Interviewer: What surface does this minibinder cover on YusI, an uncharacterized Bacillus subtilis protein?

The target sequence: MSLTFYWYPKCGTCRKAKKWLEEHGKEINEIHIAEQPPSKEELKALYEKSGLDLKKFFNTSGMKYRELNLKEKLYHMSEDEQLELLASDGMLIKRPLTTDGEKVTVGFKEDQFEENWA

The starting binder: GAVEDIEDLLDDIEELRFDKRFAVADLREAGEGNRRARREFRYQIIMYTLTTIDKLRDILRIVRNM

Folding the sequences together gives this model.
């Protein structure tokens, strides 16, 4: 079964995750997160399946996140507004996003990948 | 909890170190004649550095409150 893998090729974390998946024999459907970001509806579905706080879906290390002052502004935004914002610019989304349609991981931590994808 | 928050911040700092190294390499590759590209890469390096400092300060705040 193929995993959907939203990534940015110049991202070191994404490259580590991709290497891990390939070394574990996983088939991945790669989607460039800035060129073809998940829609608001897809993001909502992923968020609901994740069990994570919606803030975990933001690329808090990104230049855009800093430029928009989201560290302060997110506290004043509804979940619907946050989902719209994430869908508006794939560079705001924490990457990689990895999913098989039932589970989702956000970012790359080796122990999380072993638990979910190994 | 506090330990998980610190671990997340450390992971973010490691990611920023990679982003910064790529921007430095891009700056070197751009050469002296491409002033616009060099300015953009310098800006990236500065922004990643400032973001790293902010995350280090967040770690200190968590440790202080433990």
């Amino acid at each position: 079964m193929s995993l959907t893998f939203y990534w940015y090729p110049k991202c070191g974390t994404c490259r580590k995750a991709k290497k891990w998946l390939e070394e574990h024999g996983k088939e991945i459907n790669e989607i460039h997160i800035a060129e073809q970001p998940p829609s608001k509806e897809e993001l909502k579905a992923l968020y609901e399946k994740s069990g994570l706080d919606l803030k975990k879906f933001f690329n808090t290390s990104g230049m855009k996140y800093r430029e928009l002052n989201l560290k302060e502004k997110l506290y004043h935004m509804s979940e619907d507004e946050q989902l719209e914002l994430l869908a508006s610019d794939g560079m705001l989304i924490k990457r990689p996003l990895t999913t098989d349609g039932e589970k989702v991981t956000v970012g790359f931590k080796e122990d999380q990948f072993e638990e979910n994808w190994a | 909890g506090a330990v998980e928050d610190i671990e997340d911040l450390l992971d973010d700092i490691e990611e920023l170190r990679f982003d910064k190294r790529f921007a430095v390499a891009d700056l070197r590759e751009a050469g002296e004649g491409n002033r616009r590209a060099r300015r953009e890469f310098r800006y990236q390096i500065i922004m990643y550095t400032l973001t790293t400092i902010d995350k280090l300060r967040d770690i200190l705040r968590i440790v202080r409150n433990m």

Designer: A patch of loops and helices rich in positive charge. Acidic residues on the binder's first helix pair with target Lys56, Lys94 and Lys109, while its second helix surrounds target Met63 and reaches Arg66 and Lys71. All structures and binding changes here are computed, with no measurement to confirm them.

Interviewer: Call the best design so far the reference. What does histidine in place of binder Asp54 do?

Designer: The modelled interaction gets much weaker. On the second helix, aspartate forms a salt bridge with target Arg66, whereas histidine offers only a hydrogen bond. The negative charge probably matters, and Asp54 stays.

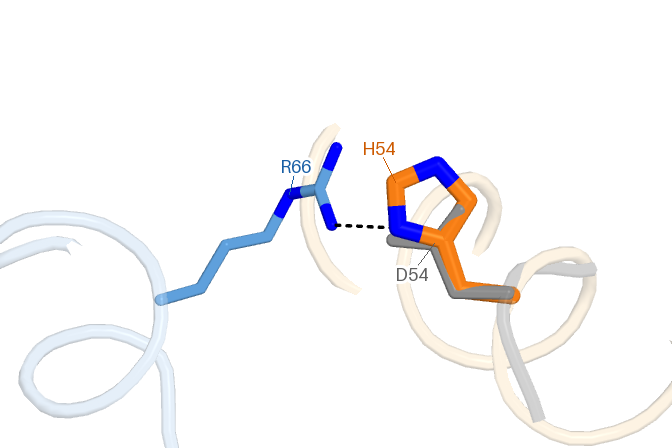
Histidine (orange) in place of Asp54 (gray), with target Arg66 (blue). Here and below, any dashes link polar atoms that lie close in one sampled model; a bond that most other predictions lack is treated as absent in the text.

Interviewer: And arginine in place of Glu40, on the same helix?

Designer: This mutant is a better predicted binder and becomes the reference. Neither side chain touches the target consistently. Binder Glu15 gains a hydrogen bond to target Thr13, but no direct contact explains the improvement.

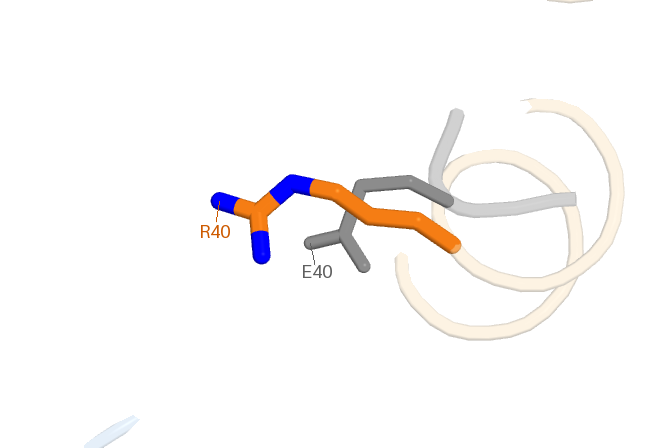
Arginine in place of Glu40, with no target residue near enough to draw.

Interviewer: What about phenylalanine in place of binder Tyr48?

Designer: Predicted binding is about the same, so tyrosine stays. Without the hydroxyl, this second-helix ring no longer rests against target Met63. New contacts from binder Glu15 and Asp19 may compensate.

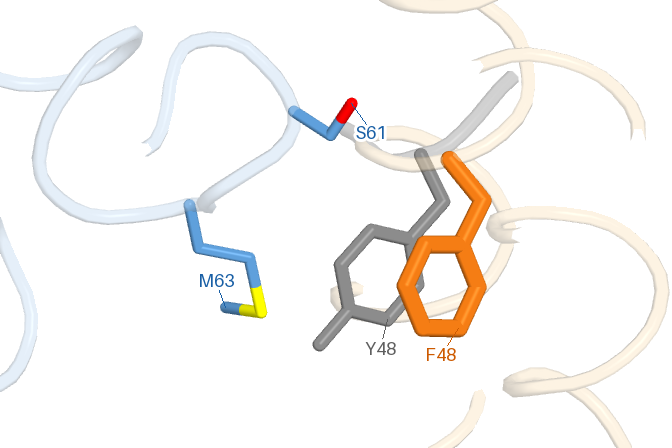
Phenylalanine in place of Tyr48, with target Ser61 and Met63.

Interviewer: Further along that helix, tryptophan in place of Asp58?

Designer: It is a poorer predicted binder and is dropped. The salt bridge to target Lys71 disappears, and the bulky, neutral ring finds no lasting partner to make up for it.

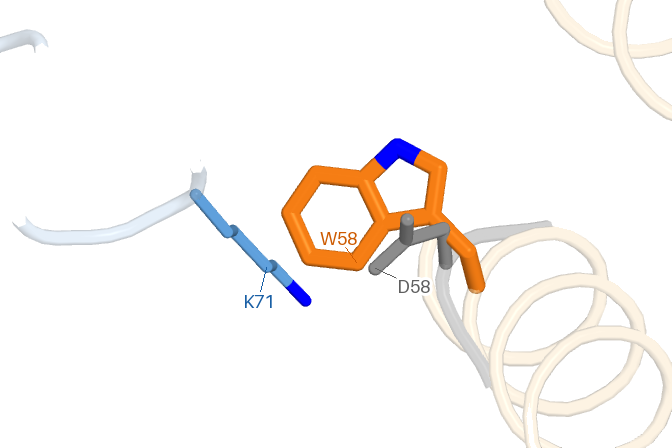
Tryptophan in place of Asp58, with target Lys71.

Interviewer: On the binder's first helix, valine in place of Leu16?

Designer: The modelled interaction gets stronger, and valine joins Arg40 in the reference. Both leucine and valine lie against target Ser61. Now binder Asp12 adds a backbone hydrogen bond to that serine, and binder Phe22 meets target Lys10 and Arg15. Perhaps the shorter side chain lets the helix settle closer.

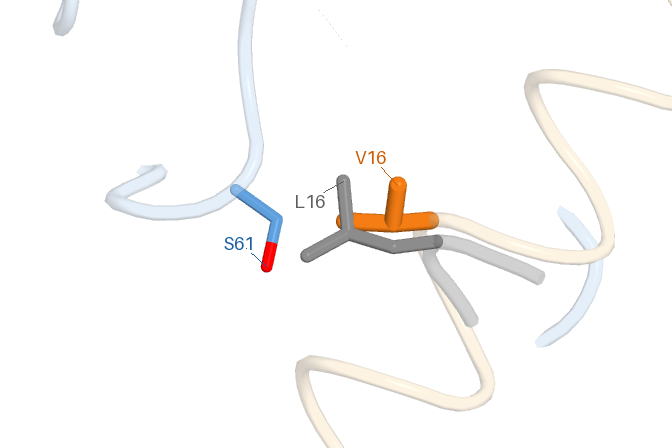
Valine in place of Leu16, with target Ser61.

Interviewer: Suppose the binder takes isoleucine in place of Leu10, serine in place of Asp19, methionine in place of Ile45 and glycine in place of Leu50.

Designer: Together they make a better predicted binder, and all are carried forward. On the second helix, Leu50 leans on target Arg66, whereas glycine hydrogen-bonds to it through the backbone. The other new residues make no regular target contact, though binder Glu15 gains contacts with target Cys11 and Gly12. No single mutation can take the credit.

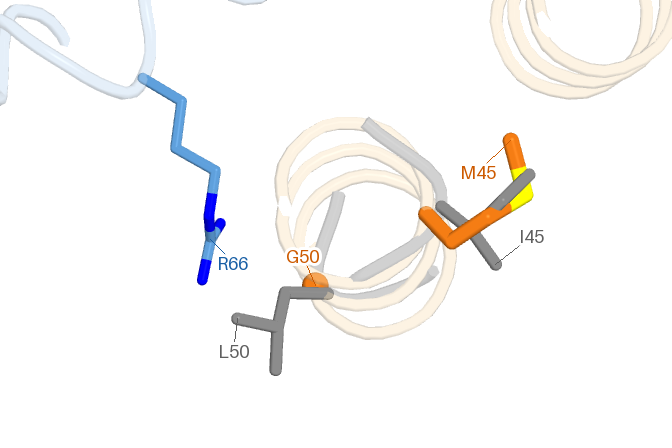
Glycine in place of Leu50 and methionine in place of Ile45, with target Arg66.

Interviewer: How does phenylalanine in place of Tyr48 fare in this reference?

Designer: Here it is a far poorer predicted binder, so tyrosine remains. Tyrosine sits against target Met63, but the mutant cannot be placed reliably on the target, leaving the cause unclear. A mutation tolerated in one sequence can be costly in a close relative.

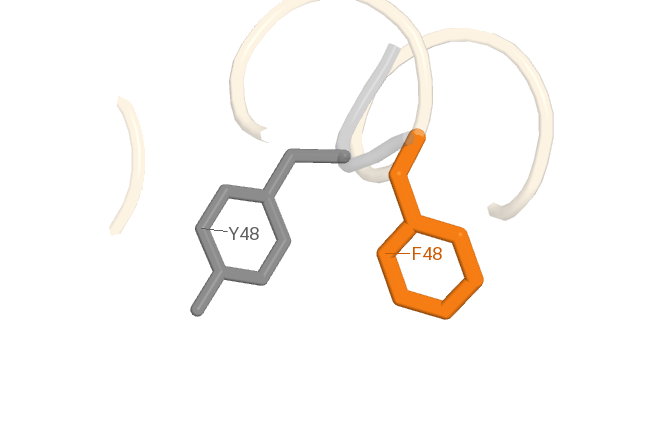
Phenylalanine in place of Tyr48, with the old binder overlaid on the new pose and no target residue near enough to draw.

Interviewer: What happens with proline in place of binder Glu15?

Designer: The modelled interaction gets far weaker, with no dependable binding arrangement. Glutamate touches target Cys11 and Ser61 and hydrogen-bonds to Thr13 and the backbone of Gly12 and Thr13. Proline cannot reproduce those bonds and may also distort the first helix.

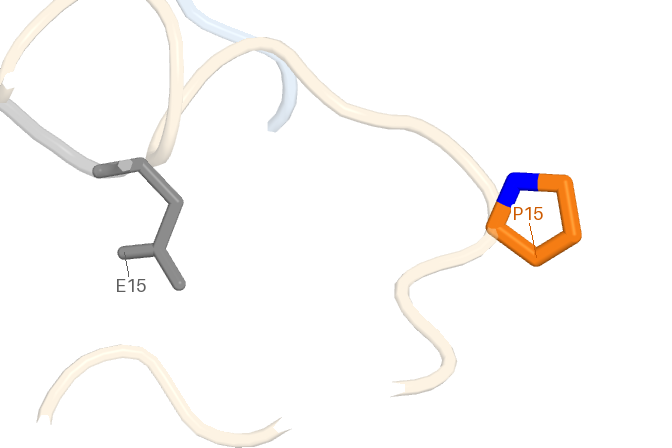
Proline in place of Glu15, with the old binder overlaid on the new pose and no target residue within drawing range.

Interviewer: And lysine in place of binder Asp26?

Designer: That gives a much poorer predicted binder, whose position on the target is uncertain. This first-helix aspartate pairs with target Lys10, so reversing its charge plausibly turns attraction into repulsion.

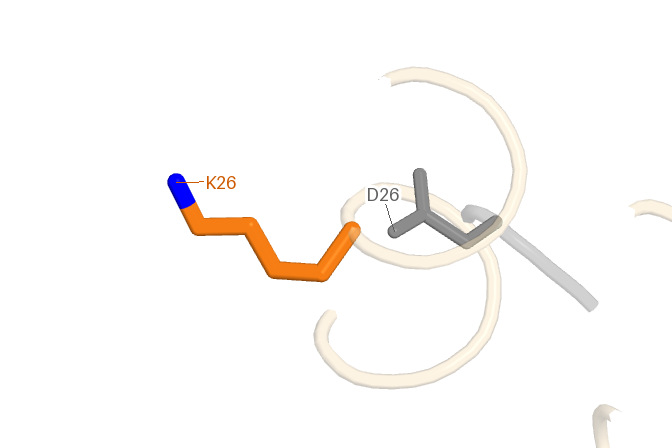
Lysine in place of Asp26, with the old binder overlaid on the new pose and no target residue close enough to show.

Interviewer: What of leucine in place of binder Glu15?

Designer: The modelled interaction becomes much weaker, and no trustworthy pose emerges. Leucine suits helices, but its side chain cannot hydrogen-bond to target Gly12 or Thr13. Taken with proline, this suggests the position needs glutamate's polar end.

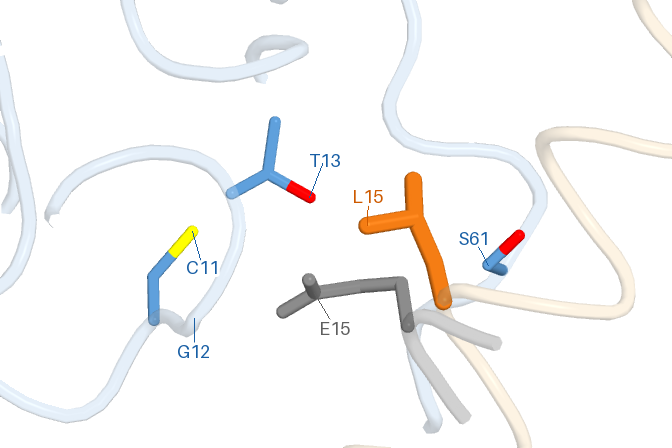
Leucine in place of Glu15, with target Cys11, Gly12, Thr13 and Ser61.

Interviewer: Consider a binder with serine in place of Asp11, leucine in place of both Arg17 and Lys20, and asparagine in place of Gly33.

Designer: Predicted binding is essentially unchanged, and the reference stands. Asp11's salt bridge to target Lys109 goes, but binder Glu4 picks up that lysine and binder Glu14 pairs with target Lys16, possibly offsetting the loss. The other mutated positions, in the first helix and a loop, have no persistent target contact before or after.

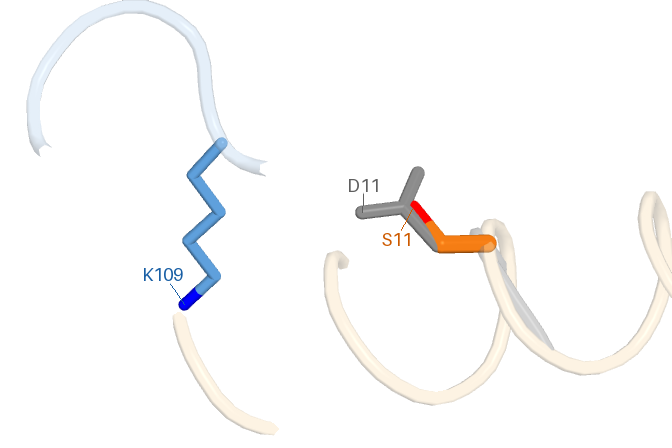
Serine in place of Asp11, with target Lys109.

Interviewer: How about tryptophan in place of binder Asp26?

Designer: The mutant is a far poorer predicted binder, with no convincing placement. A neutral ring and a positive lysine both fare badly here, which points to the lost salt bridge with target Lys10 as a shared cause.

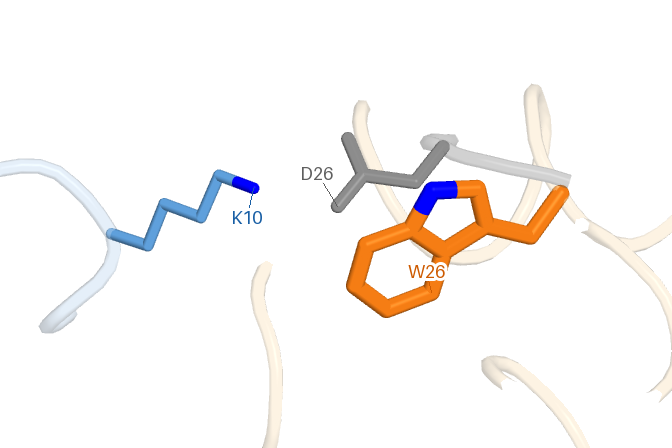
Tryptophan in place of Asp26, with target Lys10 and the old binder overlaid on the new pose.

Interviewer: On the binder's second helix, asparagine in place of Gln44?

Designer: A much weaker modelled interaction results. Glutamine lies against target Met63, while asparagine, one carbon shorter, only grazes it. Binder Glu15 also loses its backbone bonds to target Gly12 and Thr13, so the shortening may disturb how both helices sit.

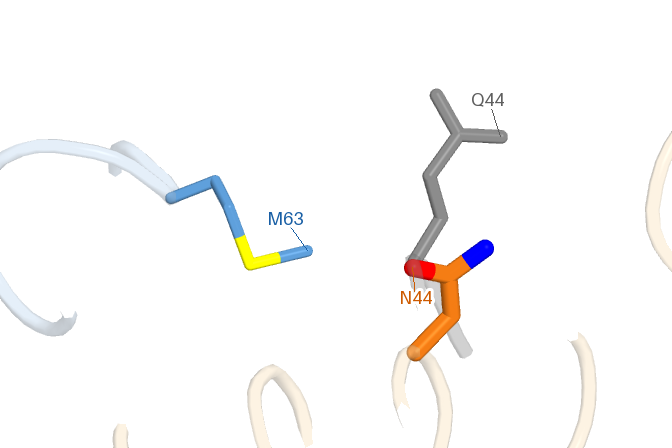
Asparagine in place of Gln44, with target Met63.

Interviewer: Beside it, isoleucine in place of Tyr43?

Designer: It is a poorer predicted binder. Tyrosine contacts target Met63 and Glu67 and hydrogen-bonds to the latter. Isoleucine merely brushes Met63, presumably lacking the reach as well as the hydroxyl.

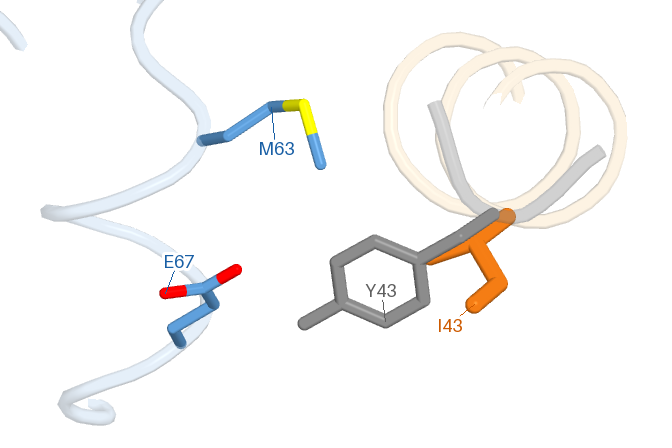
Isoleucine in place of Tyr43, with target Met63 and Glu67.

Interviewer: What if the binder has leucine in place of both Val16 and Gly50, serine in place of Phe18, and arginine in place of Glu29?

Designer: The modelled interaction holds roughly level, and none is kept. Leu16 still meets target Ser61, and Ser18 trades ring contact with target Gly12 for a hydrogen bond to its backbone. Arg29 approaches the similarly charged target Lys10, while Leu50 loses the backbone bond to target Arg66, which bonds to binder Thr51 instead. Gains and losses may cancel.

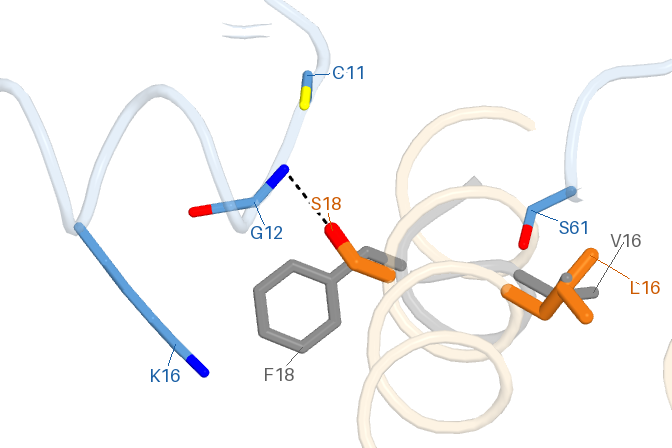
Serine in place of Phe18 and leucine in place of Val16, with target Cys11, Gly12, Lys16 and Ser61.

Interviewer: And histidine in place of binder Phe18, alone?

Designer: The modelled interaction gets weaker. Histidine keeps the contact with target Gly12, touches Cys11 and hydrogen-bonds to the backbone of Lys10 and Gly12. However, binder Asp8 loses target Lys56, and binder Asp12 loses its bonds to target Thr60 and Ser61. Those losses may outweigh the local gains.

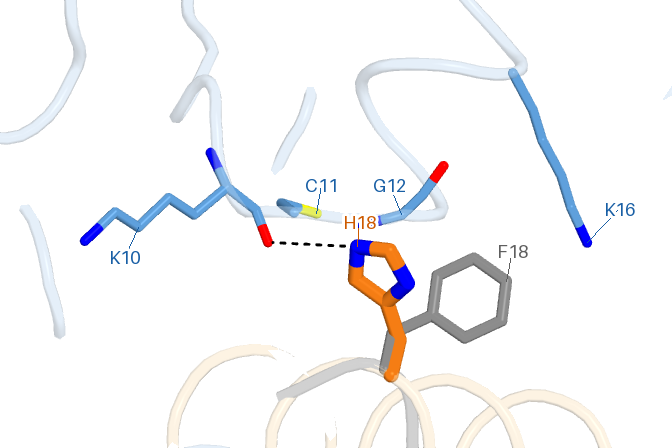
Histidine in place of Phe18, with target Lys10, Cys11, Gly12 and Lys16.

Interviewer: What does glutamate in place of binder Asp5 do?

Designer: Predicted binding hardly moves, so aspartate stays. Early in the first helix, it only skims target Lys56, and glutamate makes no sustained contact. The position seems peripheral.

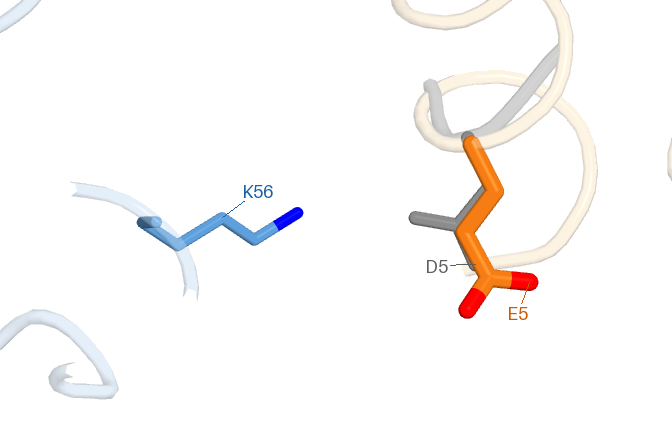
Glutamate in place of Asp5, with target Lys56.

Interviewer: Which design comes out best overall?

Designer: The reference carrying Ile10, Val16, Ser19, Arg40, Met45 and Gly50, a far better predicted binder than the start, with a confidently modelled interface.

Its sequence: GAVEDIEDLIDDIEEVRFSKRFAVADLREAGEGNRRARRRFRYQMIMYTGTTIDKLRDILRIVRNM

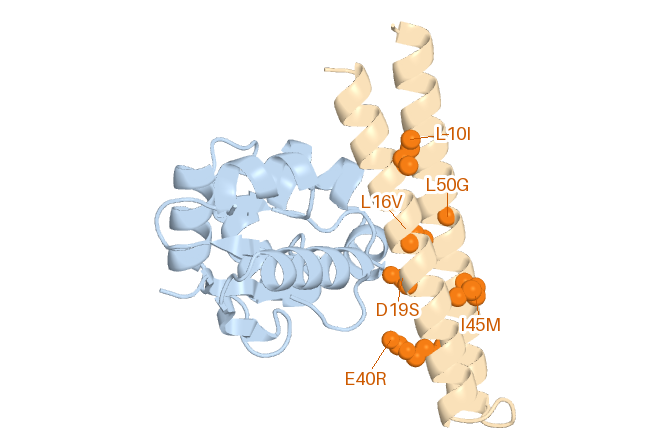
The whole final complex, with the target pale blue, the binder pale orange and side chains that differ from the start as orange spheres.

Interviewer: So what does this target want from a binder?

Designer: The predictions favor acidic side chains at binder positions 26, 54 and 58, facing target Lys10, Arg66 and Lys71 respectively, and glutamate at 15 to hydrogen-bond with target Gly12 and Thr13. Binder Asp8, Asp11 and Asp12 meet further lysines, though Asp11 appears replaceable when another acid steps in.

Around target Met63, they favor side chains with reach: binder Tyr43, Gln44 and Tyr48, alongside Met47, which no mutant probes. Compact Val16 suits target Ser61, while Gly50 is supported only as part of a group. They argue against removing the key negative charges, trimming the residues around Met63, or adding local hydrogen bonds, as histidine at 18 does, at the expense of contacts elsewhere.